# Fitting a minibinder to RsfS, one mutation at a time

A phenylalanine sits in a loop of our target, just past two glutamates, a proline and a lysine. The protein is ribosomal silencing factor RsfS from Chloroflexota, and the binding site stretches from this loop across neighboring strands and helices.

Target sequence: MSTIKNYTERIEEGAKLAFDRAEEMQAQSIGHYVLTEEPKFADHFIILTVDSPRLMRAVSEEIKNALKKIQLNIHHEEGDRSSGWVLLDYGDLIIHVFAEEYREFYEIDSLLKDKGDLRGFIP

Starting minibinder, 69 residues long: HMTKRERVILGMIAEYKRIKARGIKEYKARYQEMIEEGKSEEELKKYLDTAEEQVELLDEIIENLKKML

Folding the sequences together gives this model.
């Protein structure tokens, strides 16, 4: 019998679920960063890379579907597969899906490593 | 007149500005609670210093996005 998880627990589960589903679908360079010091403006960042617009759409949709099942509703979504960059904003969880050509150009991993902890990374 | 790429980048800038505004509102509310709880001056200063560091992170993200325009 399942119990209703609080928001913080659902955010933690959601971050892990997004990370695991991206890996299962063979996204690349998957990073999970957590800001540990209070105050935290967002707690979790998932950064992942895809090698095609088709995979970008598929990963983004799978993540949204999976998070909806654990009662995490998206706050805002920006970008799309034709632009080569998607942002999924769940409040305390932020997910970036990059086309390969944009991942290093933005330098987001370096910024997050400076202020937070790398919880997991798949090359 | 604006390209699709530019619209996406501007949207992401707006999104990070929203994240920043939300965080500022929340830390100010928490700071007031810490005063009411009797937290020490050292604890209060550390909290404000950490809040400033987080604002700087979000500002750096926003500035990096602006450079891509």
């Amino acid at each position: 019998m399942s119990t209703i998880k609080n928001y913080t627990e659902r955010i933690e589960e959601g971050a892990k679920l997004a990370f695991d589903r991206a890996e299962e679908m063979q996204a690349q360079s998957i990073g999970h960063y957590v800001l540990t010091e209070e105050p935290k403006f967002a707690d979790h960042f998932i950064i992942l890379t895809v090698d095609s617009p088709r995979l970008m759409r598929a990963v983004s949709e799978e993540i949204k579907n999976a998070l909806k099942k654990i009662q995490l509703n998206i706050h805002h979504e920006e970008g799309d597969r034709s632009s080569g960059w998607v942002l999924l904003d769940y409040g305390d969880l932020i997910i970036h899906v990059f086309a390969e050509e944009y991942r290093e150009f933005y330098e987001i991993d370096s910024l997050l490593k400076d202020k937070g902890d790398l919880r997991g990374f798949i090359p | 007149h604006m390209t699709k790429r530019e619209r996406v980048i501007l949207g992401m800038i707006a999104e990070y500005k929203r994240i920043k505004a939300r965080g500022i509102k929340e830390y100010k509310a928490r700071y007031q609670e810490m005063i009411e709880e009797g937290k020490s001056e050292e604890e209060l200063k550390k909290y404000l210093d950490t809040a400033e560091e987080q604002v700087e992170l979000l500002d750096e993200i926003i500035e990096n996005l602006k450079k891509m325009l």

The structures and outcomes below are all model predictions, and none has been checked by experiment.

At the start, the binder's helix 1 lays M12 and Y16 against the target's strands. Helix 2 runs from the target loop holding P39 and that phenylalanine, F41, to a helical patch around Y106 and L111. Each trial makes one mutation in the incumbent, the best design so far.

## Trial 1: G23F

What happens when a glycine in helix 1 becomes phenylalanine?

Result: Predicted affinity rises sharply, and G23F joins the incumbent. The glycine only grazes target F41, whereas the ring rests against P39, K40 and F41. Binder I19 and L57 also gain contact with F41, as I24, Y27 and V55 lose it. The ring probably covers exposed nonpolar surface, and replacing glycine may also steady the helix.

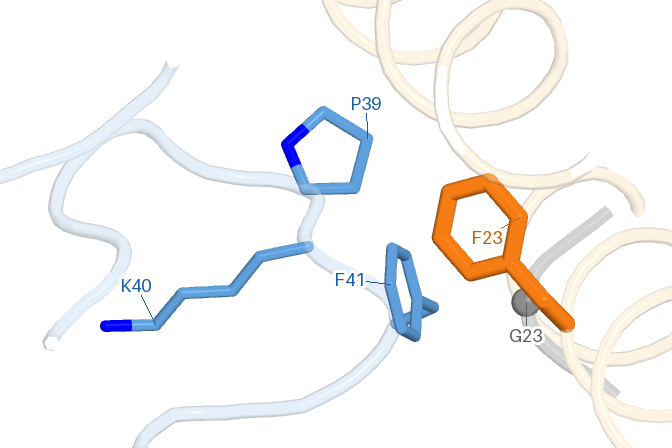
G23F, with the old side chain in gray, the new one in orange, and target P39, K40 and F41 in blue. Here and below, any dashes link polar atoms that lie close in one sampled model; the text follows the consensus of the predictions, so the two can differ.

## Trial 2: F23A

How does alanine fare in the same position?

Result: The design ranks far worse, so F23 stays. Alanine still meets target F41 but loses P39 and K40. Since alanine favors helices, this suggests that phenylalanine's advantage comes largely from its reach across the loop.

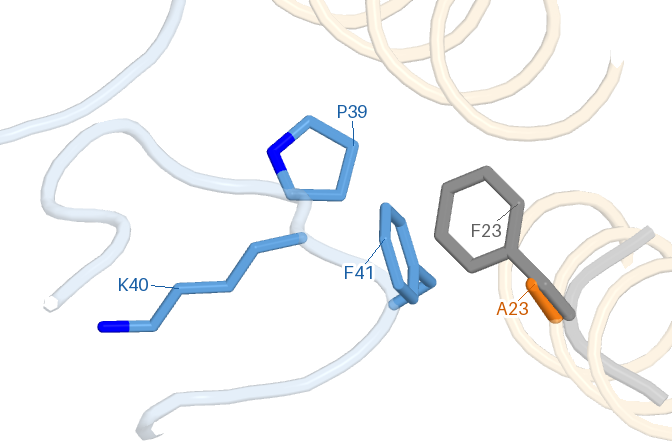
F23A beside target P39, K40 and F41.

## Trial 3: R18H

What if histidine replaces this helix 1 arginine?

Result: Predicted affinity is about the same, and the incumbent keeps R18. Arginine only brushes target H76, and histidine finds no lasting partner, so there appears to be little to lose.

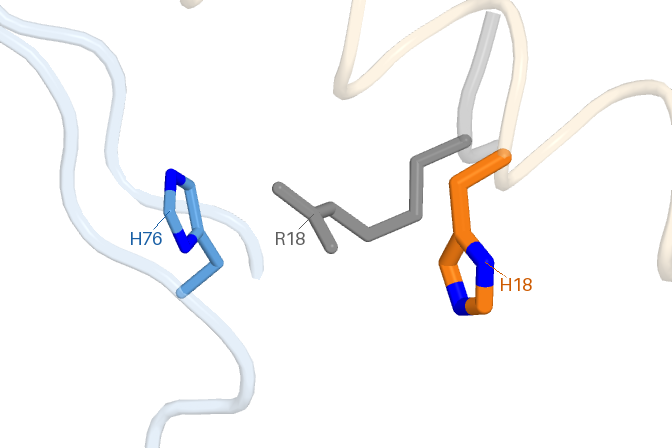
R18H near target H76.

## Trial 4: I9V

Does trimming a carbon from I9, in helix 1, matter?

Result: The ranking hardly moves, and I9 remains. Both side chains merely skim target W85, which fits a position at the rim of the interface.

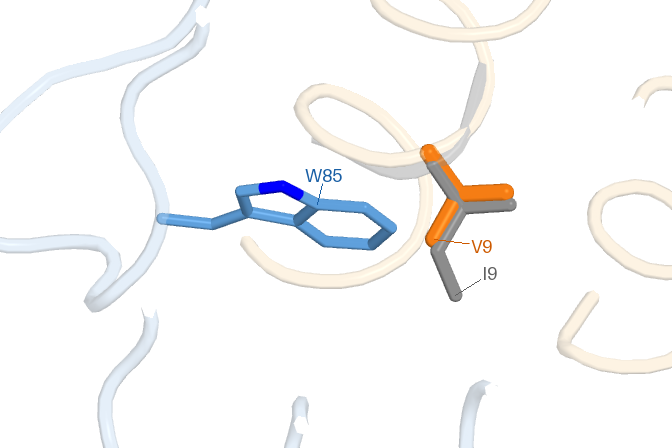
I9V near target W85.

## Trial 5: L57Y

How does helix 2 respond to tyrosine in place of leucine?

Result: Predicted affinity decreases, so L57 is retained. Leucine nestles among target L35, F41, L111 and K115. Tyrosine gives up L35, adds L112 and hydrogen-bonds to the backbone of L111 and L112. Meanwhile, binder M12 loses target E78 and L87. The larger ring may shift the binder enough to outweigh its new bonds.

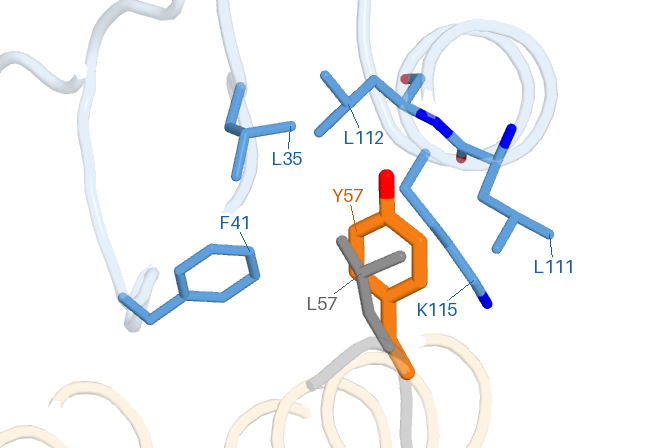
L57Y among target L35, F41, L111, L112 and K115.

## Trial 6: L57N

What about a polar asparagine there?

Result: The variant ranks worse and is set aside. Of leucine's contacts, only a faint touch on target K115 survives, and binder M12 again loses target E78 and L87. An amide is probably a poor match for this largely hydrophobic patch.

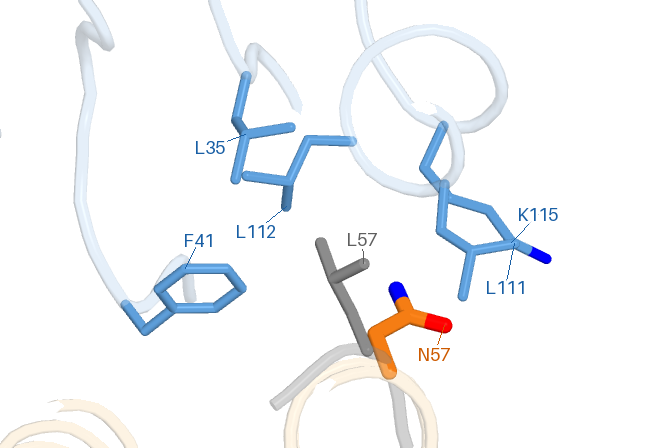
L57N among target L35, F41, L111, L112 and K115.

## Trial 7: A51E

What does glutamate do in place of this helix 2 alanine?

Result: Predicted affinity falls, and A51 stays. Both residues lie against target P39, so that contact doesn't explain the drop. One possibility is that the added negative charge sits too near target E37 and E38.

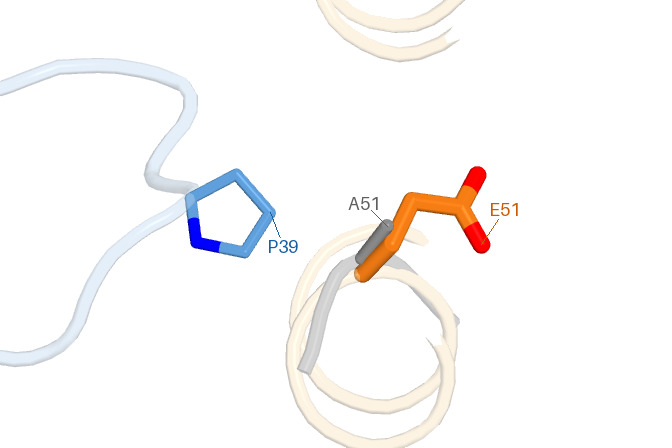
A51E beside target P39.

## Trial 8: I61M

What follows when a branched isoleucine in helix 2 becomes methionine?

Result: The design ranks better and becomes the incumbent. Isoleucine touches target I108, while methionine reaches F41, F45, L111 and L112. Its backbone also hydrogen-bonds to target Y106, which binder N64 now contacts. The longer, flexible chain seems to fit further into this hydrophobic cluster.

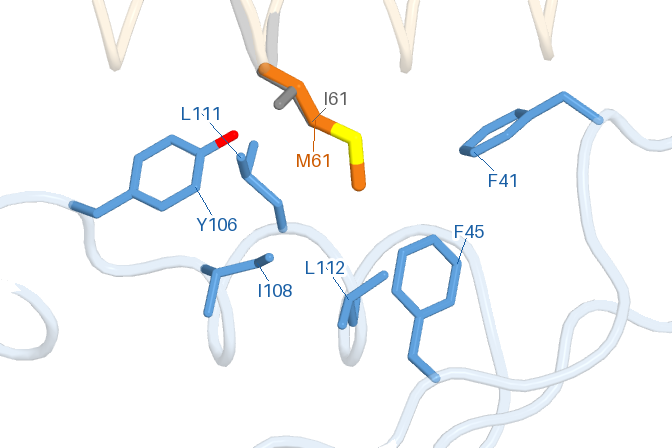
I61M with target F41, F45, Y106, I108, L111 and L112.

## Trial 9: T50V

Does swapping a hydroxyl for a methyl at this helix 2 position matter?

Result: Predicted affinity holds roughly steady, leaving T50 in place. The similarly shaped valine meets the same target residues, E37, E38 and P39, so the hydroxyl looks dispensable.

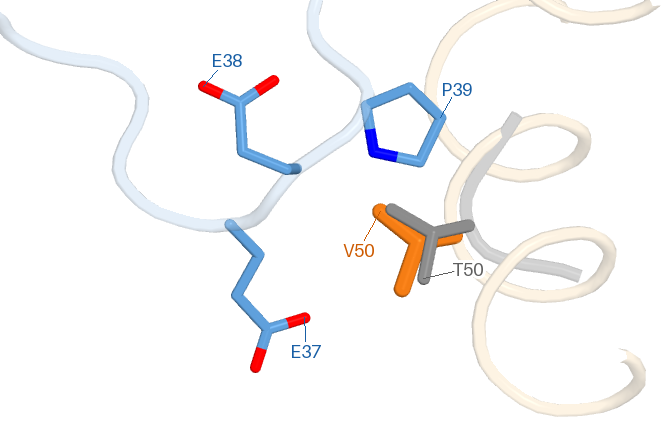
T50V alongside target E37, E38 and P39.

## Trial 10: Q54R

How does arginine compare with glutamine midway along helix 2?

Result: It ranks far worse, and the incumbent is unchanged. Glutamine lies against target K40 and F41 and hydrogen-bonds to the F41 backbone. The arginine variant cannot be placed reliably on the target, so its contacts are unknown. Crowding or repulsion from K40 is only a guess.

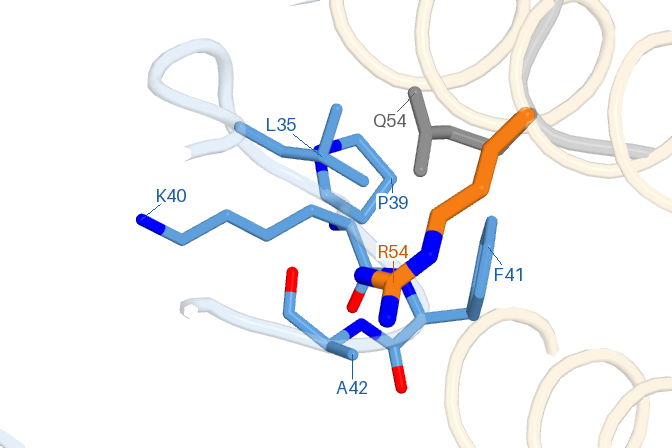
Q54R laid onto the earlier design's pose, with target L35, P39, K40, F41 and A42.

## Trial 11: R22I

What if isoleucine takes over from R22 in helix 1?

Result: Predicted affinity changes little, and R22 is kept. Arginine makes a hydrogen bond to target H75 and a salt bridge with D89, while isoleucine has no persistent contact. Such polar pairings may bring little net gain because water competes for them.

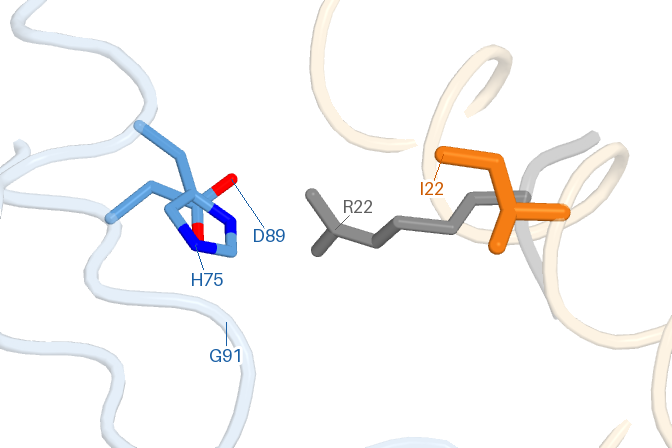
R22I near target H75, D89 and G91.

## Trial 12: Y47F

What comes of removing this helix 2 tyrosine's hydroxyl?

Result: The two designs rank about level, so Y47 stays. Either ring leans on target P39, suggesting that the hydroxyl adds little.

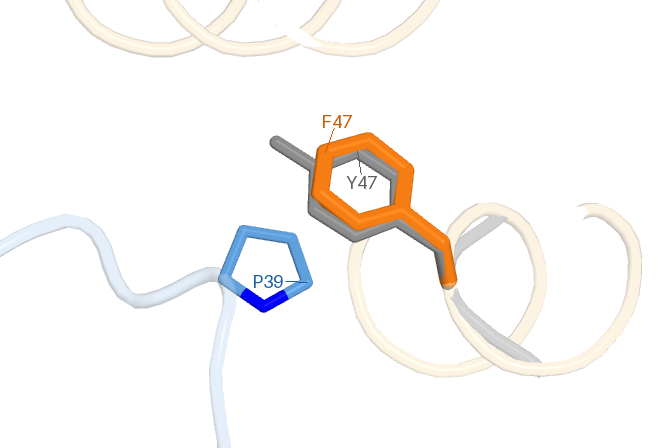
Y47F beside target P39.

## Trial 13: I19A

How does shrinking I19 to alanine affect helix 1's fit?

Result: Predicted affinity falls steeply, and the mutation is dropped. Isoleucine presses against target F41, but alanine makes no sustained contact. Binder V8, Y16 and R22 also lose contacts with target W85, L87 and D89, respectively. I19 may therefore help seat the whole helix.

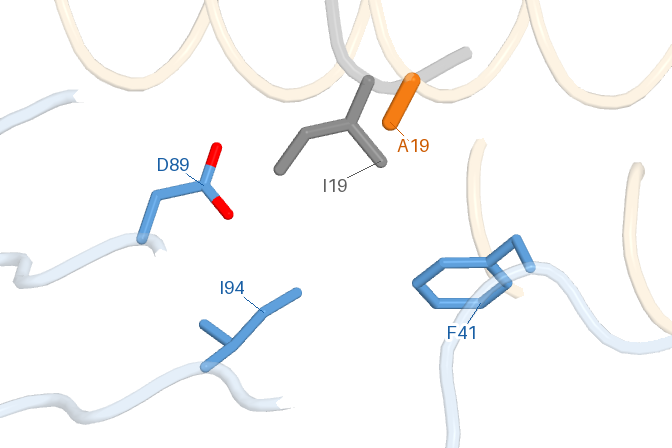
I19A with target F41, D89 and I94.

## Trial 14: M68Q

What happens with glutamine near the end of helix 2?

Result: The design ranks worse, so M68 remains. Methionine sits among target W85, Y102, F105 and Y106. Glutamine keeps only F105, adding a hydrogen bond to its backbone. That bond apparently cannot repay the lost packing against aromatic rings.

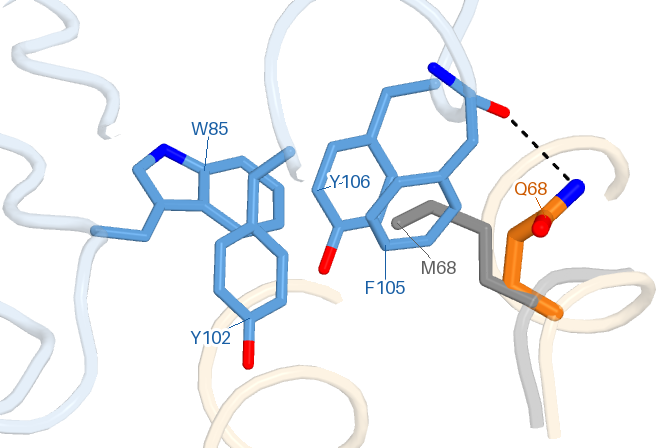
M68Q among target W85, Y102, F105 and Y106.

## Trial 15: I9W

What does tryptophan do at position 9 of helix 1?

Result: Predicted affinity is essentially unchanged, and I9 stays. The ring turns glancing contacts with target W85 and Y102 into fuller ones, but binder V8 loses W85 and binder Y16 loses target L87. Gains and losses may cancel.

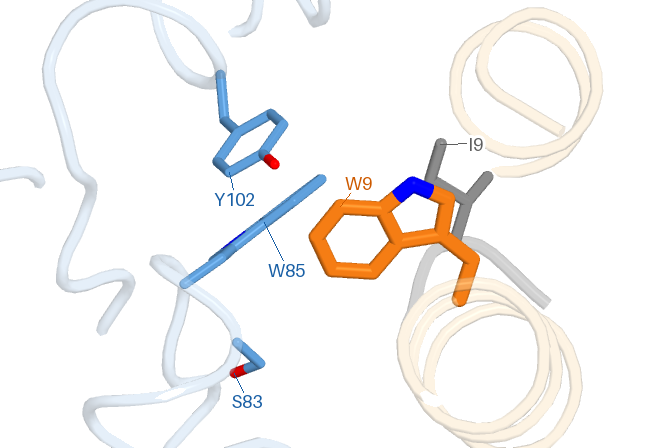
I9W with target S83, W85 and Y102.

## Trial 16: G11A

Does adding a methyl to this helix 1 glycine make a difference?

Result: The ranking is much the same, and G11 is retained. Glycine and alanine alike make only marginal contact with target E78.

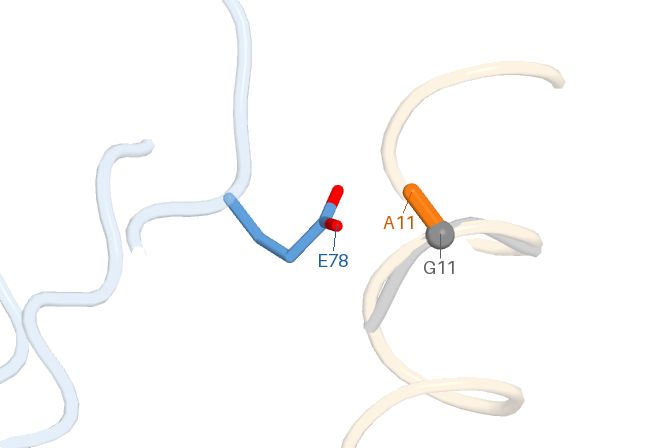
G11A near target E78.

## Trial 17: Q54N

What if glutamine 54, in helix 2, is shortened by one carbon?

Result: Predicted affinity increases, and Q54N is carried forward. Asparagine preserves the contacts with target K40 and F41, including the hydrogen bond to the F41 backbone, and adds one to the backbone of P39. The shorter chain probably positions its amide better against the loop.

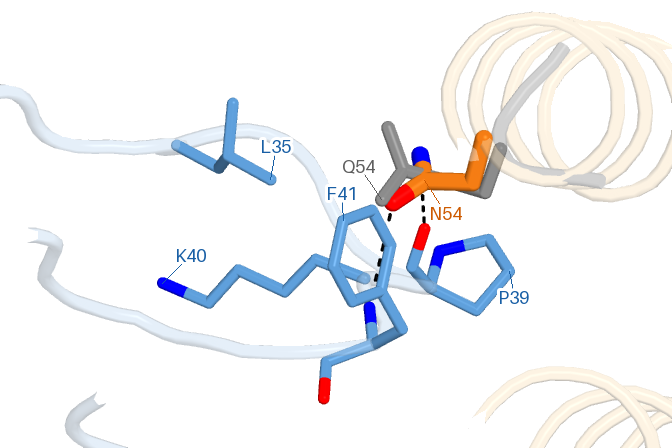
Q54N with target L35, P39, K40 and F41.

## G23F, I61M and Q54N together

The best design overall carries these three mutations. It ranks far better than the start, and its interface is predicted with confidence.

Final sequence: HMTKRERVILGMIAEYKRIKARFIKEYKARYQEMIEEGKSEEELKKYLDTAEENVELLDEMIENLKKML

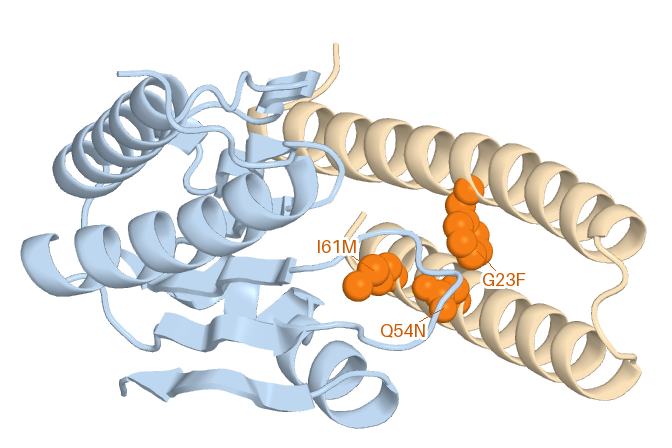
The final complex, with the target in pale blue, the binder in pale orange, and the side chains changed by G23F, Q54N and I61M as orange spheres.

## What RsfS wants from a binder

The predictions favor a binder that closely surrounds the target loop from P39 to F41. That means an aromatic ring at binder position 23, a substantial hydrophobic side chain at 19, and a short amide at 54 to hydrogen-bond with the loop's backbone. At 51, alanine is preferred to glutamate.

Further along helix 2, they favor nonpolar side chains of suitable shape: leucine at 57 between target L35 and L111, methionine at 61 reaching target F45 and L112, and methionine at 68 among the target's aromatic rings. Binder M12 and Y16 cover the target's strands, though no trial tests them. Binder positions 9, 11, 18, 22, 47 and 50 tolerate the substitutions tried.

The largest predicted penalties come from alanine at 19 or 23 and arginine at 54. The predictions also argue against polar amides at 57 or 68 and tyrosine at 57, even where the swap brings a new hydrogen bond.